Client: How does a nanobody grip a patch where exposed phenylalanine and methionine sit among glutamines, glycines and acidic side chains? My target is the DNA polymerase III delta subunit from Flavobacteriales.

Target sequence: MSPVESLIKDIKNKNYKPIYFLAGDEPFFIDQVTDLLEESILPEEEKGFNQTIVYGQDVEIGQLIGMARQYPMGAEKAVVIVKEAQHLSRTIDQLEMYVNQVQESTVLIINYKGNSLDKRKKIYKVLNEKGYYHEFKKIYESEIPVWIEQKVAASQFKIEPKAKFLLTDYVGADLSRLNNELEKLFRLIISKKTSELVKITMFLS

Starting nanobody: EVQLVESGGGVVQPGGSLRLSCVASRIRGPPLLMAWYRQTPGNQRDWLATINIGGRTMYADSVKGRFTVSRDNAKNTVYLQMNSLRPEDTALYYCRDWLLDYWGQGTLVTVSS

Structure prediction before any mutation:
């Protein structure tokens, strides 16, 4: 089971960590995990007072820590999502004080896109030791056909080798675009109610 | 650092109305989650109402139907409209930035005949 699949399984089973530090240069996986957490942790009626979404350029690290420490309002959990948290990179080390003394009723989700934490620094070591750090790297173009085959199989379709390489050549390593193109093909196949066998090849040609 | 200033308190007869204001300054954008509290001498501060950035509100049972919280994000201001006031509503009224835990100094409301 891949690290991404394991993380998604835990979230679907409602086994939440107090911090999700989602780093790396593959924003598709970071966004996928964040969207799942946003859907899973709080029912919609609780989000108005217990879910906070901020952008890294609009908040200072001390303010973020203060938000994370607040108790939820009429709910068991509070959720704080920091988008574009790479804009806090100069002060991100100060998060260490929160990591060592978390508010257990808060799930703090940090989207640290583009690069990763310096693995020599204490903030990385503490996050990683506690299982709060998750790094999503760009996959190589040579790995894209395998990714496509896995995605197609998970949706209960099949794809022939020629079709997955054509799709790789057409779109490249942009997982968001690949996912969008595959979802369009799945919807088209379903709407035509055609055979489950190898229909994706026919739409690509 | 955020600074909150309440205003609009005063003396009013029972059954009367007042509108309190809370102006936030030294803040980056509109306050995300603002609350009103009140306090009588010797007691803890009582939560009254909360408003989020989108204007959704929540009220304590003791003030539902009589008090209305609203906001003007362009002015970084939150309001508490208090109607059908009772002598029991006499208190020092505070606004609070819930998420950042900043408090104002309060504004006094006295309801007496």
């Amino acid at each position: 089971m891949s690290p991404v699949e394991s993380l998604i399984k835990d979230i679907k089973n409602k086994n939440y960590k107090p911090i999700y530090f989602l780093a790396g240069d593959e924003p598709f996986f970071i966004d996928q995990v964040t969207d799942l957490l946003e859907e899973s942790i709080l029912p919609e009626e609780e989000k108005g007072f217990n879910q906070t979404i901020v952008y890294g350029q609009d908040v200072e690290i001390g303010q973020l820590i203060g938000m994370a420490r607040q108790y939820p309002m009429g709910a068991e959990k509070a959720v704080v999502i920091v988008k574009e948290a790479q804009h806090l990179s100069r002060t991100i080390d100060q998060l260490e004080m929160y990591v060592n003394q978390v508010q257990e009723s808060t799930v703090l989700i940090i989207n640290y896109k583009g690069n990763s934490l310096d693995k020599r620094k204490k903030i990385y070591k503490v996050l990683n030791e506690k299982g709060y750090y998750h790094e999503f790297k760009k996959i190589y173009e040579s790995e894209i056909p395998v990714w496509i085959e896995q995605k197609v199989a998970a949706s209960q379709f099949k794809i022939e080798p020629k079709a997955k390489f054509l799709l790789t050549d057409y779109v490249g390593a942009d997982l968001s675009r690949l996912n969008n193109e595959l979802e369009k093909l799945f919807r088209l196949i379903i709407s035509k109610k055609t055979s489950e066998l190898v229909k994706i090849t026919m739409f690509l040609s | 650092e955020v600074q909150l200033v309440e205003s609009g308190g005063g003396v009013v007869q029972p059954g009367g109305s007042l509108r309190l204001s809370c102006v936030a300054s030294r803040i980056r954008g509109p306050p995300l989650l603002m609350a009103w509290y009140r306090q009588t001498p010797g007691n803890q501060r009582d939560w009254l109402a909360t408003i989020n950035i989108g204007g959704r509100t929540m009220y304590a049972d003791s003030v539902k139907g009589r008090f209305t919280v609203s906001r003007d994000n362009a002015k970084n201001t939150v309001y508490l409209q208090m109607n059908s006031l009772r002598p029991e509503d006499t208190a020092l009224y505070y606004c609070r930035d819930w998420l950042l835990d900043y408090w104002g100094q309060g504004t006094l409301v006295t309801v007496s005949s």

Consultant: It has to cover the greasy groups without stripping water from polar ones and leaving them unpartnered. Every structure here is computed, and every effect comes from comparing predicted interfaces, not from measurement. Numbering runs sequentially along each chain, not by an antibody scheme. The starting nanobody, our first running best, has no reliable placement on the target.

Client: What does Thr50Phe/Leu99Phe/Leu100Pro do, in the binder's CDR2 and CDR3?

Consultant: It is predicted to be deleterious. It adds aromatic bulk to both loops and restricts the CDR3 backbone with proline, but the placement stays uncertain, so no contact explains the decline.

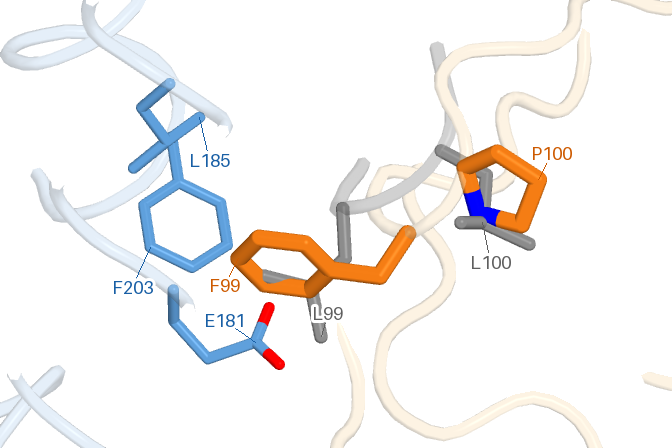
Leu99Phe/Leu100Pro near target Glu181, Leu185 and Phe203, designs superposed, with old side chains gray, new ones orange and target residues blue. In every panel, a dashed line is a polar contact in that particular model; the discussion ignores those that don't recur across predictions.

Client: And Leu32Met/Leu100Phe, in CDR1 and CDR3?

Consultant: That pair is also predicted to be deleterious relative to the start. Both positions remain hydrophobic, one more flexible and the other aromatic, and no dependable interface emerges.

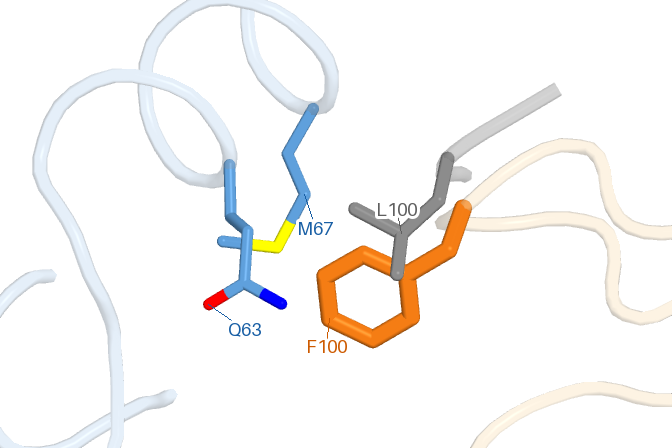
Leu100Phe beside target Gln63 and Met67.

Client: What about Leu32Pro/Leu100Tyr at the same positions?

Consultant: The predicted effect is deleterious. Proline removes a backbone hydrogen-bond donor and tyrosine adds a ring with a hydroxyl, but the model is too unsure of the docking to show which matters.

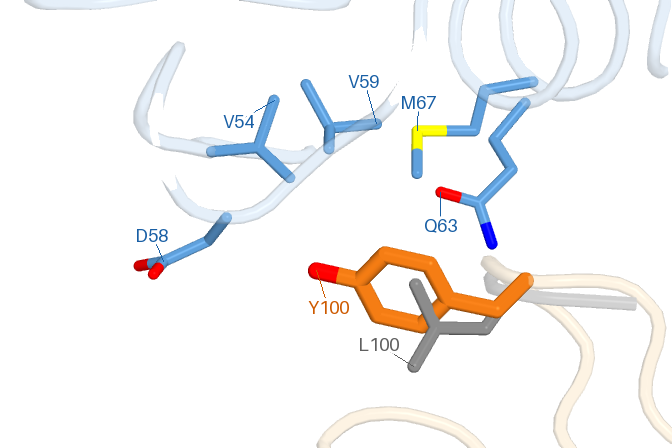
Leu100Tyr in an overlay near target Val54, Asp58, Val59, Gln63 and Met67.

Client: How does Ile51Ala/Leu100Gln fare?

Consultant: It is predicted to be deleterious too. Trimming a hydrophobic CDR2 residue and making a CDR3 residue polar leaves the binding mode unresolved.

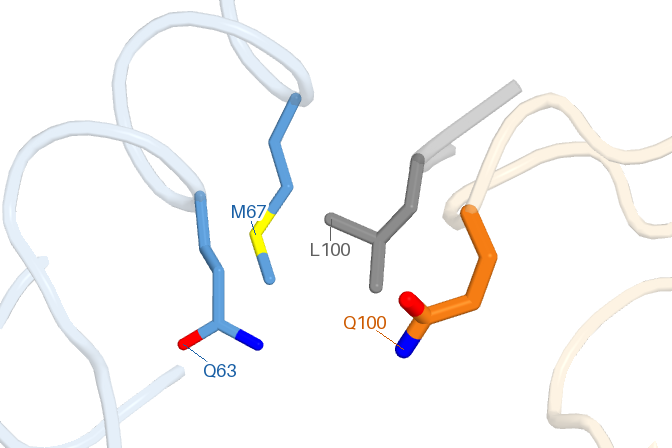
Leu100Gln with target Gln63 and Met67.

Client: Suppose the changes stay aliphatic, as in Leu33Ile/Leu99Val?

Consultant: This design is predicted to be deleterious. The new CDR1 and CDR3 side chains branch closer to the backbone, which can alter loop shape, though there are no trustworthy contacts to support that explanation.

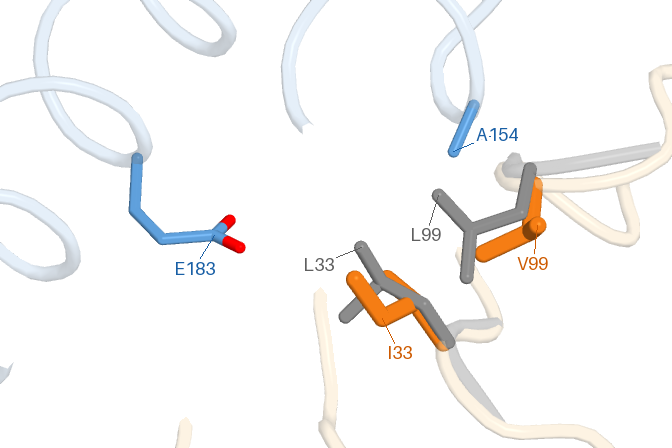
Leu33Ile/Leu99Val in an overlay near target Ala154 and Glu183.

Client: What of Leu33Tyr/Met58Val/Leu100Ser, one change in each CDR?

Consultant: Together they are predicted to be deleterious. CDR1 gains a ring while the other loops lose hydrophobic bulk, and the nanobody still finds no settled position.

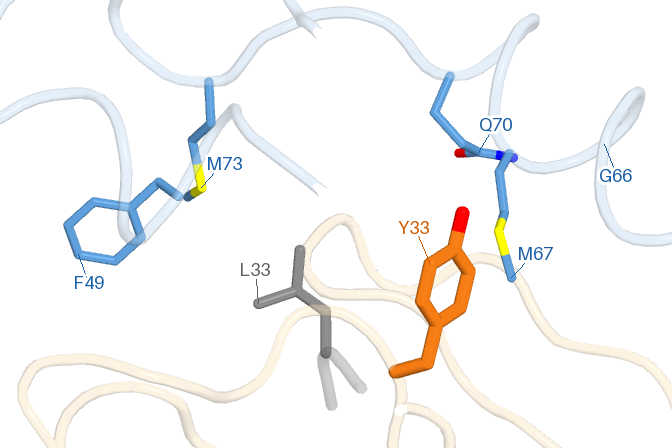
Leu33Tyr among target Phe49, Gly66, Met67, Gln70 and Met73.

Client: And Asn52Asp/Leu100Gln/Asp101Trp?

Consultant: It is predicted to be deleterious, so the start remains the running best. A negative charge appears in CDR2, while CDR3 trades its aspartate for a large ring and a leucine for an amide. Without a credible placement, the cause stays open.

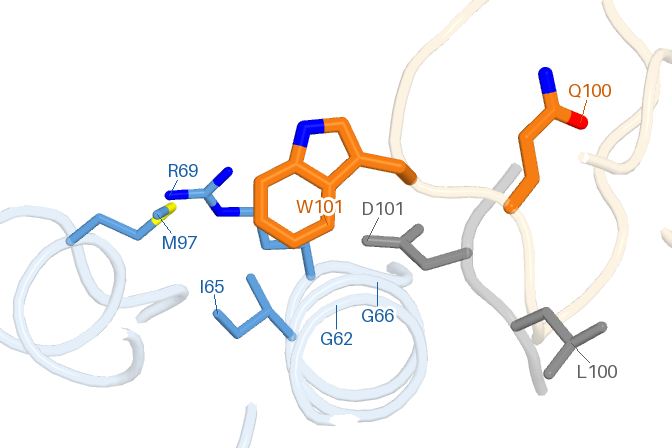
Leu100Gln/Asp101Trp in an overlay near target Gly62, Ile65, Gly66, Arg69 and Met97.

Client: What happens with Arg28Lys/Thr57Val, in CDR1 and CDR2?

Consultant: This is predicted to be beneficial and becomes the running best. The nanobody now has a defined placement, in which its Lys28 forms a salt bridge with target Asp58 and its Val57 just grazes target Phe49. Lysine suits that acidic loop, while valine replaces threonine's hydroxyl with a methyl near a greasy ring. Arginine is positive too, however, so charge alone does not explain the gain, and neither change can be credited separately.

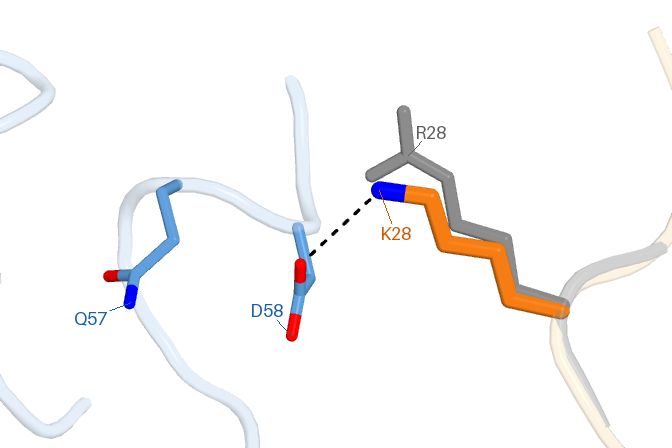
Arg28Lys in an overlay beside target Gln57 and Asp58.

Client: On that background, what does Leu32Ile/Leu100Ile/Asp101Ser do?

Consultant: It is predicted to be deleterious and is not kept. In the running best, binder Leu100 rests against Gln63 and Met67 on a target helix, Leu32 brushes target Thr52, and Asp101 has no consistent partner on the target. After the changes, the placement is uncertain again. Isoleucine may fit the helix less well than leucine, or the aspartate may help shape CDR3.

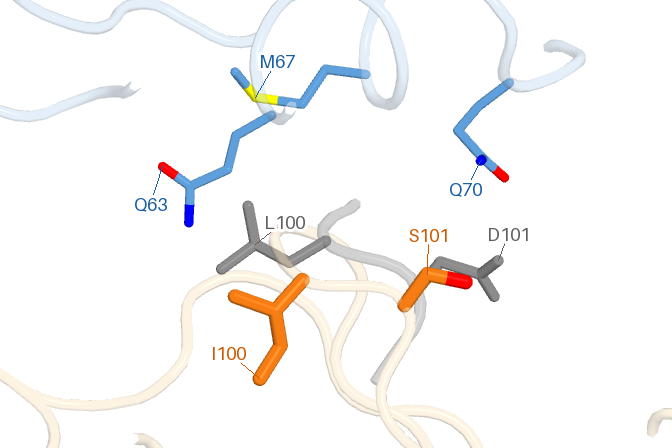
Leu100Ile/Asp101Ser near target Gln63, Met67 and Gln70.

Client: How about Gly54Asn/Trp98Pro, in CDR2 and CDR3?

Consultant: The pair is predicted to be strongly beneficial, and both changes are carried forward. Binder Gly54 has no regular target contact, whereas Asn54 hydrogen-bonds to the backbone of target Gly48 and Gln51, a natural role for an amide. Binder Trp98 lies against target Met73, while Pro98 makes no lasting contact in this design.

The whole nanobody also shifts. Its Lys28 now packs against target Asp58 and Glu60, and its Gly29 makes a backbone-to-backbone hydrogen bond with Asp58. Binder Leu33 and Thr50 leave target Phe49, and Thr50 leaves Met73 as well. Replacing a bulky ring with proline may permit a better seating, but its share cannot be separated from the asparagine's.

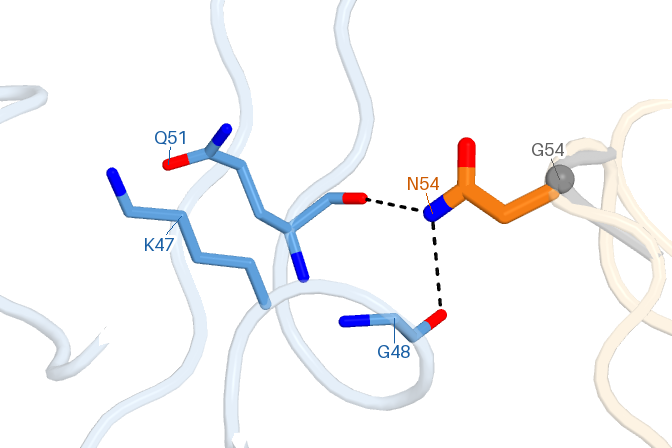
Gly54Asn in an overlay beside target Lys47, Gly48 and Gln51.

Client: What follows from Gly29Tyr/Arg56Tyr/Leu99Ala, across all three loops?

Consultant: That combination is predicted to be beneficial, giving a new running best. In place of glycine's backbone bond to target Asp58, binder Tyr29 hydrogen-bonds to the backbone of Gln57 and lies along the target loop from Gln57 to Glu60. Binder Tyr56 covers target Gly48 and Phe49, as arginine does. Ala99 keeps leucine's contact with target Gly66 but gives up Met67 and Gln70.

Elsewhere, the backbone of binder Pro30 gains a hydrogen bond to target Gln63, framework Trp47 meets target Met73, and binder Thr50 returns to Phe49. Binder Lys28 stops packing against Asp58, and Asn54 loses its hydrogen bonds to the target backbone, so those appear dispensable here. Broader coverage of the loop and a small residue facing the helix plausibly outweigh the losses.

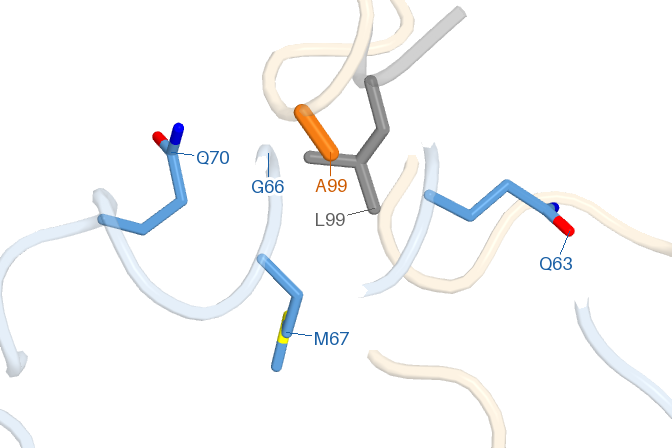
Leu99Ala facing target Gln63, Gly66, Met67 and Gln70.

Client: What if CDR1 takes Lys28Asn/Tyr29Gly?

Consultant: The design is predicted to be deleterious, and the running best stands. Binder Asn28 touches target Glu60 as lysine does, but Gly29 only skims Asp58, losing tyrosine's packing and its bond to Gln57. Binder Pro30 loses its hydrogen bond to target Gln63, although Ile27 gains contact there. The missing side chain at 29 seems the likelier cause, though removing a positive charge beside an acidic loop may contribute.

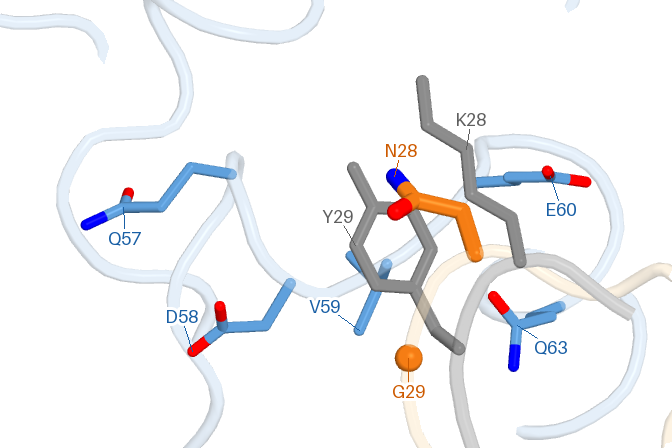
Lys28Asn/Tyr29Gly beside target Gln57, Asp58, Val59, Glu60 and Gln63.

Client: And Tyr29Lys/Tyr56Val?

Consultant: This one is predicted to be neutral, so the running best keeps both tyrosines. Binder Lys29 preserves the bond to the target's Gln57 backbone and the packing from Asp58 to Glu60. It no longer packs against Gln57, but its own backbone bonds to Gln63. Binder Val56 still covers target Gly48 and Phe49. Apparently neither position requires a ring: lysine's long carbon chain and polar tip can do much of tyrosine's job, and valine supplies nonpolar surface.

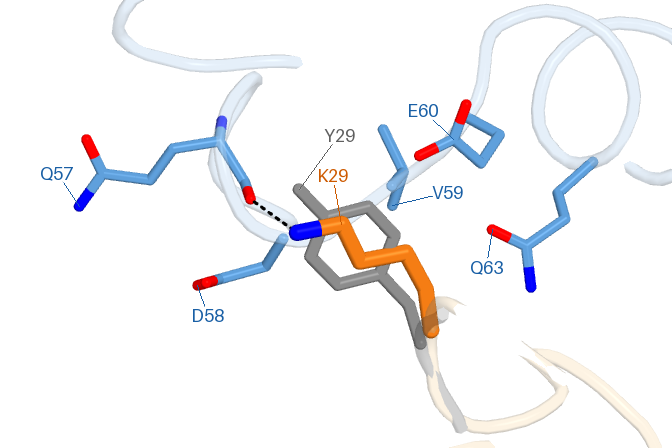
Tyr29Lys alongside target Gln57, Asp58, Val59, Glu60 and Gln63.

Client: How does Leu32Tyr/Asn52Leu/Val57Asn compare?

Consultant: It is predicted to be strongly deleterious and is dropped. In the running best, binder Leu32 nestles against target Val59, Gln63 and Met67. Binder Asn52 hydrogen-bonds to the backbone of target Gly48 and Phe49 and packs against Phe49, which Val57 lightly touches. The variant has no reliable placement. Leucine's side chain cannot make asparagine's bonds, and tyrosine may be too large at 32, but the blame cannot be divided.

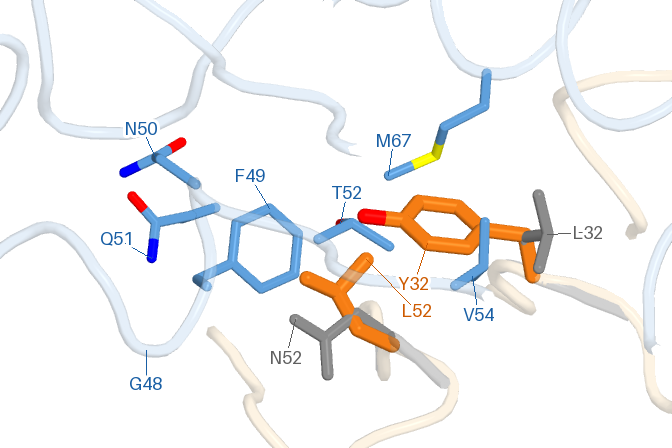
Leu32Tyr/Asn52Leu in an overlay near target Gly48, Phe49, Thr52, Val54 and Met67.

Client: What about Leu32His/Tyr56Arg/Leu100Thr?

Consultant: These changes are likewise predicted to be strongly deleterious. The placement becomes doubtful, and with it the contacts of binder Leu32 with target Val59, Gln63 and Met67, of Tyr56 with Gly48 and Phe49, and of Leu100 with Gln63. Arg56 is compatible with a defined interface in an earlier running best, so suspicion falls more on replacing the leucines with polar residues.

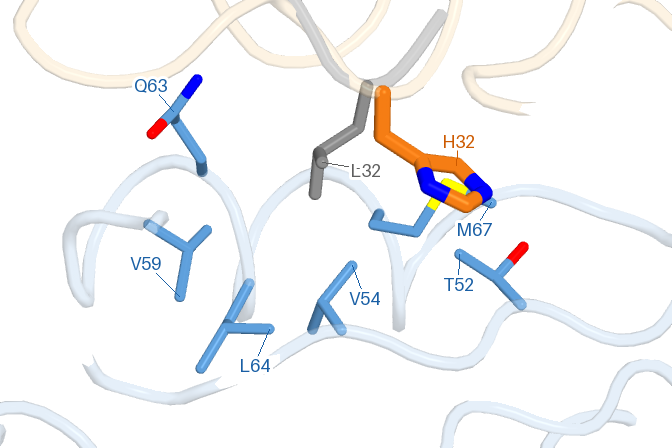
Leu32His in an overlay among target Thr52, Val54, Val59, Gln63, Leu64 and Met67.

Client: And Tyr29Gly/Tyr56Glu?

Consultant: The predicted effect is strongly deleterious. The binder's tyrosines cover the target's Gln57 to Glu60 loop and its Gly48 and Phe49, and with these replacements no convincing docking remains. Tyr29Gly costs less when paired with Lys28Asn, which suggests that glutamate adds a penalty of its own. Arginine, tyrosine and valine can all offer Phe49 hydrocarbon surface, whereas a carboxylate is costly to bury there.

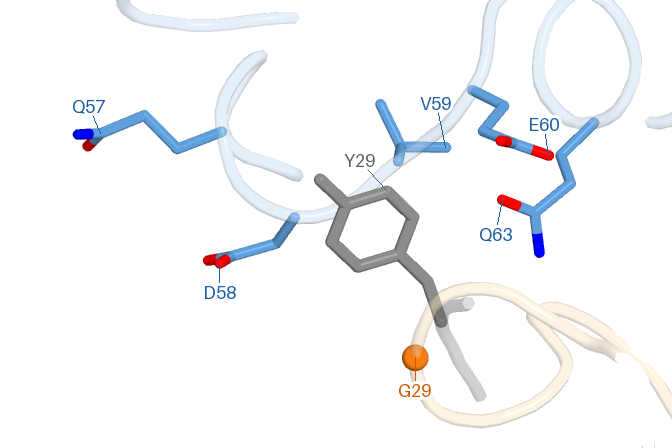
Tyr29Gly in an overlay near target Gln57, Asp58, Val59, Glu60 and Gln63.

Client: Which design is best overall?

Consultant: The one carrying Arg28Lys/Gly29Tyr/Gly54Asn/Arg56Tyr/Thr57Val/Trp98Pro/Leu99Ala. Relative to the start, that set is predicted to be strongly beneficial, and its interface is modelled with confidence.

Its sequence: EVQLVESGGGVVQPGGSLRLSCVASRIKYPPLLMAWYRQTPGNQRDWLATININGYVMYADSVKGRFTVSRDNAKNTVYLQMNSLRPEDTALYYCRDPALDYWGQGTLVTVSS

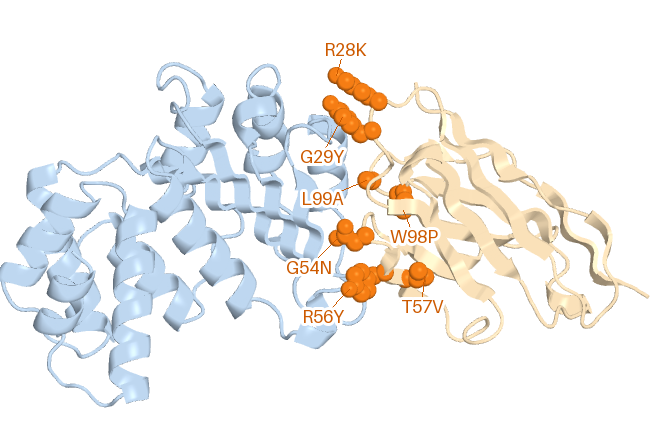
The whole final complex, with the target pale blue, the binder pale orange and side chains that differ from the start as orange spheres.

Client: So what does this target want from a binder?

Consultant: The predictions favor covering three neighboring surfaces. Along the target's acidic loop, Gln57 to Glu60, they favor a long side chain at binder position 29 that can both pack and hydrogen-bond, either tyrosine or lysine, with Lys28 beside it.

Against the target helix and nearby Gln70, they favor aliphatic residues: binder Leu32, Leu33 and Leu100, with alanine sufficient at 99 opposite target Gly66. The backbones of binder Pro30 and Pro98 supply hydrogen bonds to target Gln63 and Gln70, respectively.

Around target Gly48, Phe49 and Met73, they favor an amide at binder position 52 to pair with exposed backbone, surrounded by packing from Trp47, Thr50, Met58 and tyrosine or valine at 56.

They disfavor returning to glycine at 29, bulky or polar rings at 32, leucine at 52, glutamate at 56 and replacing Leu100. Each of those changes comes bundled with others, so each warning is an inference.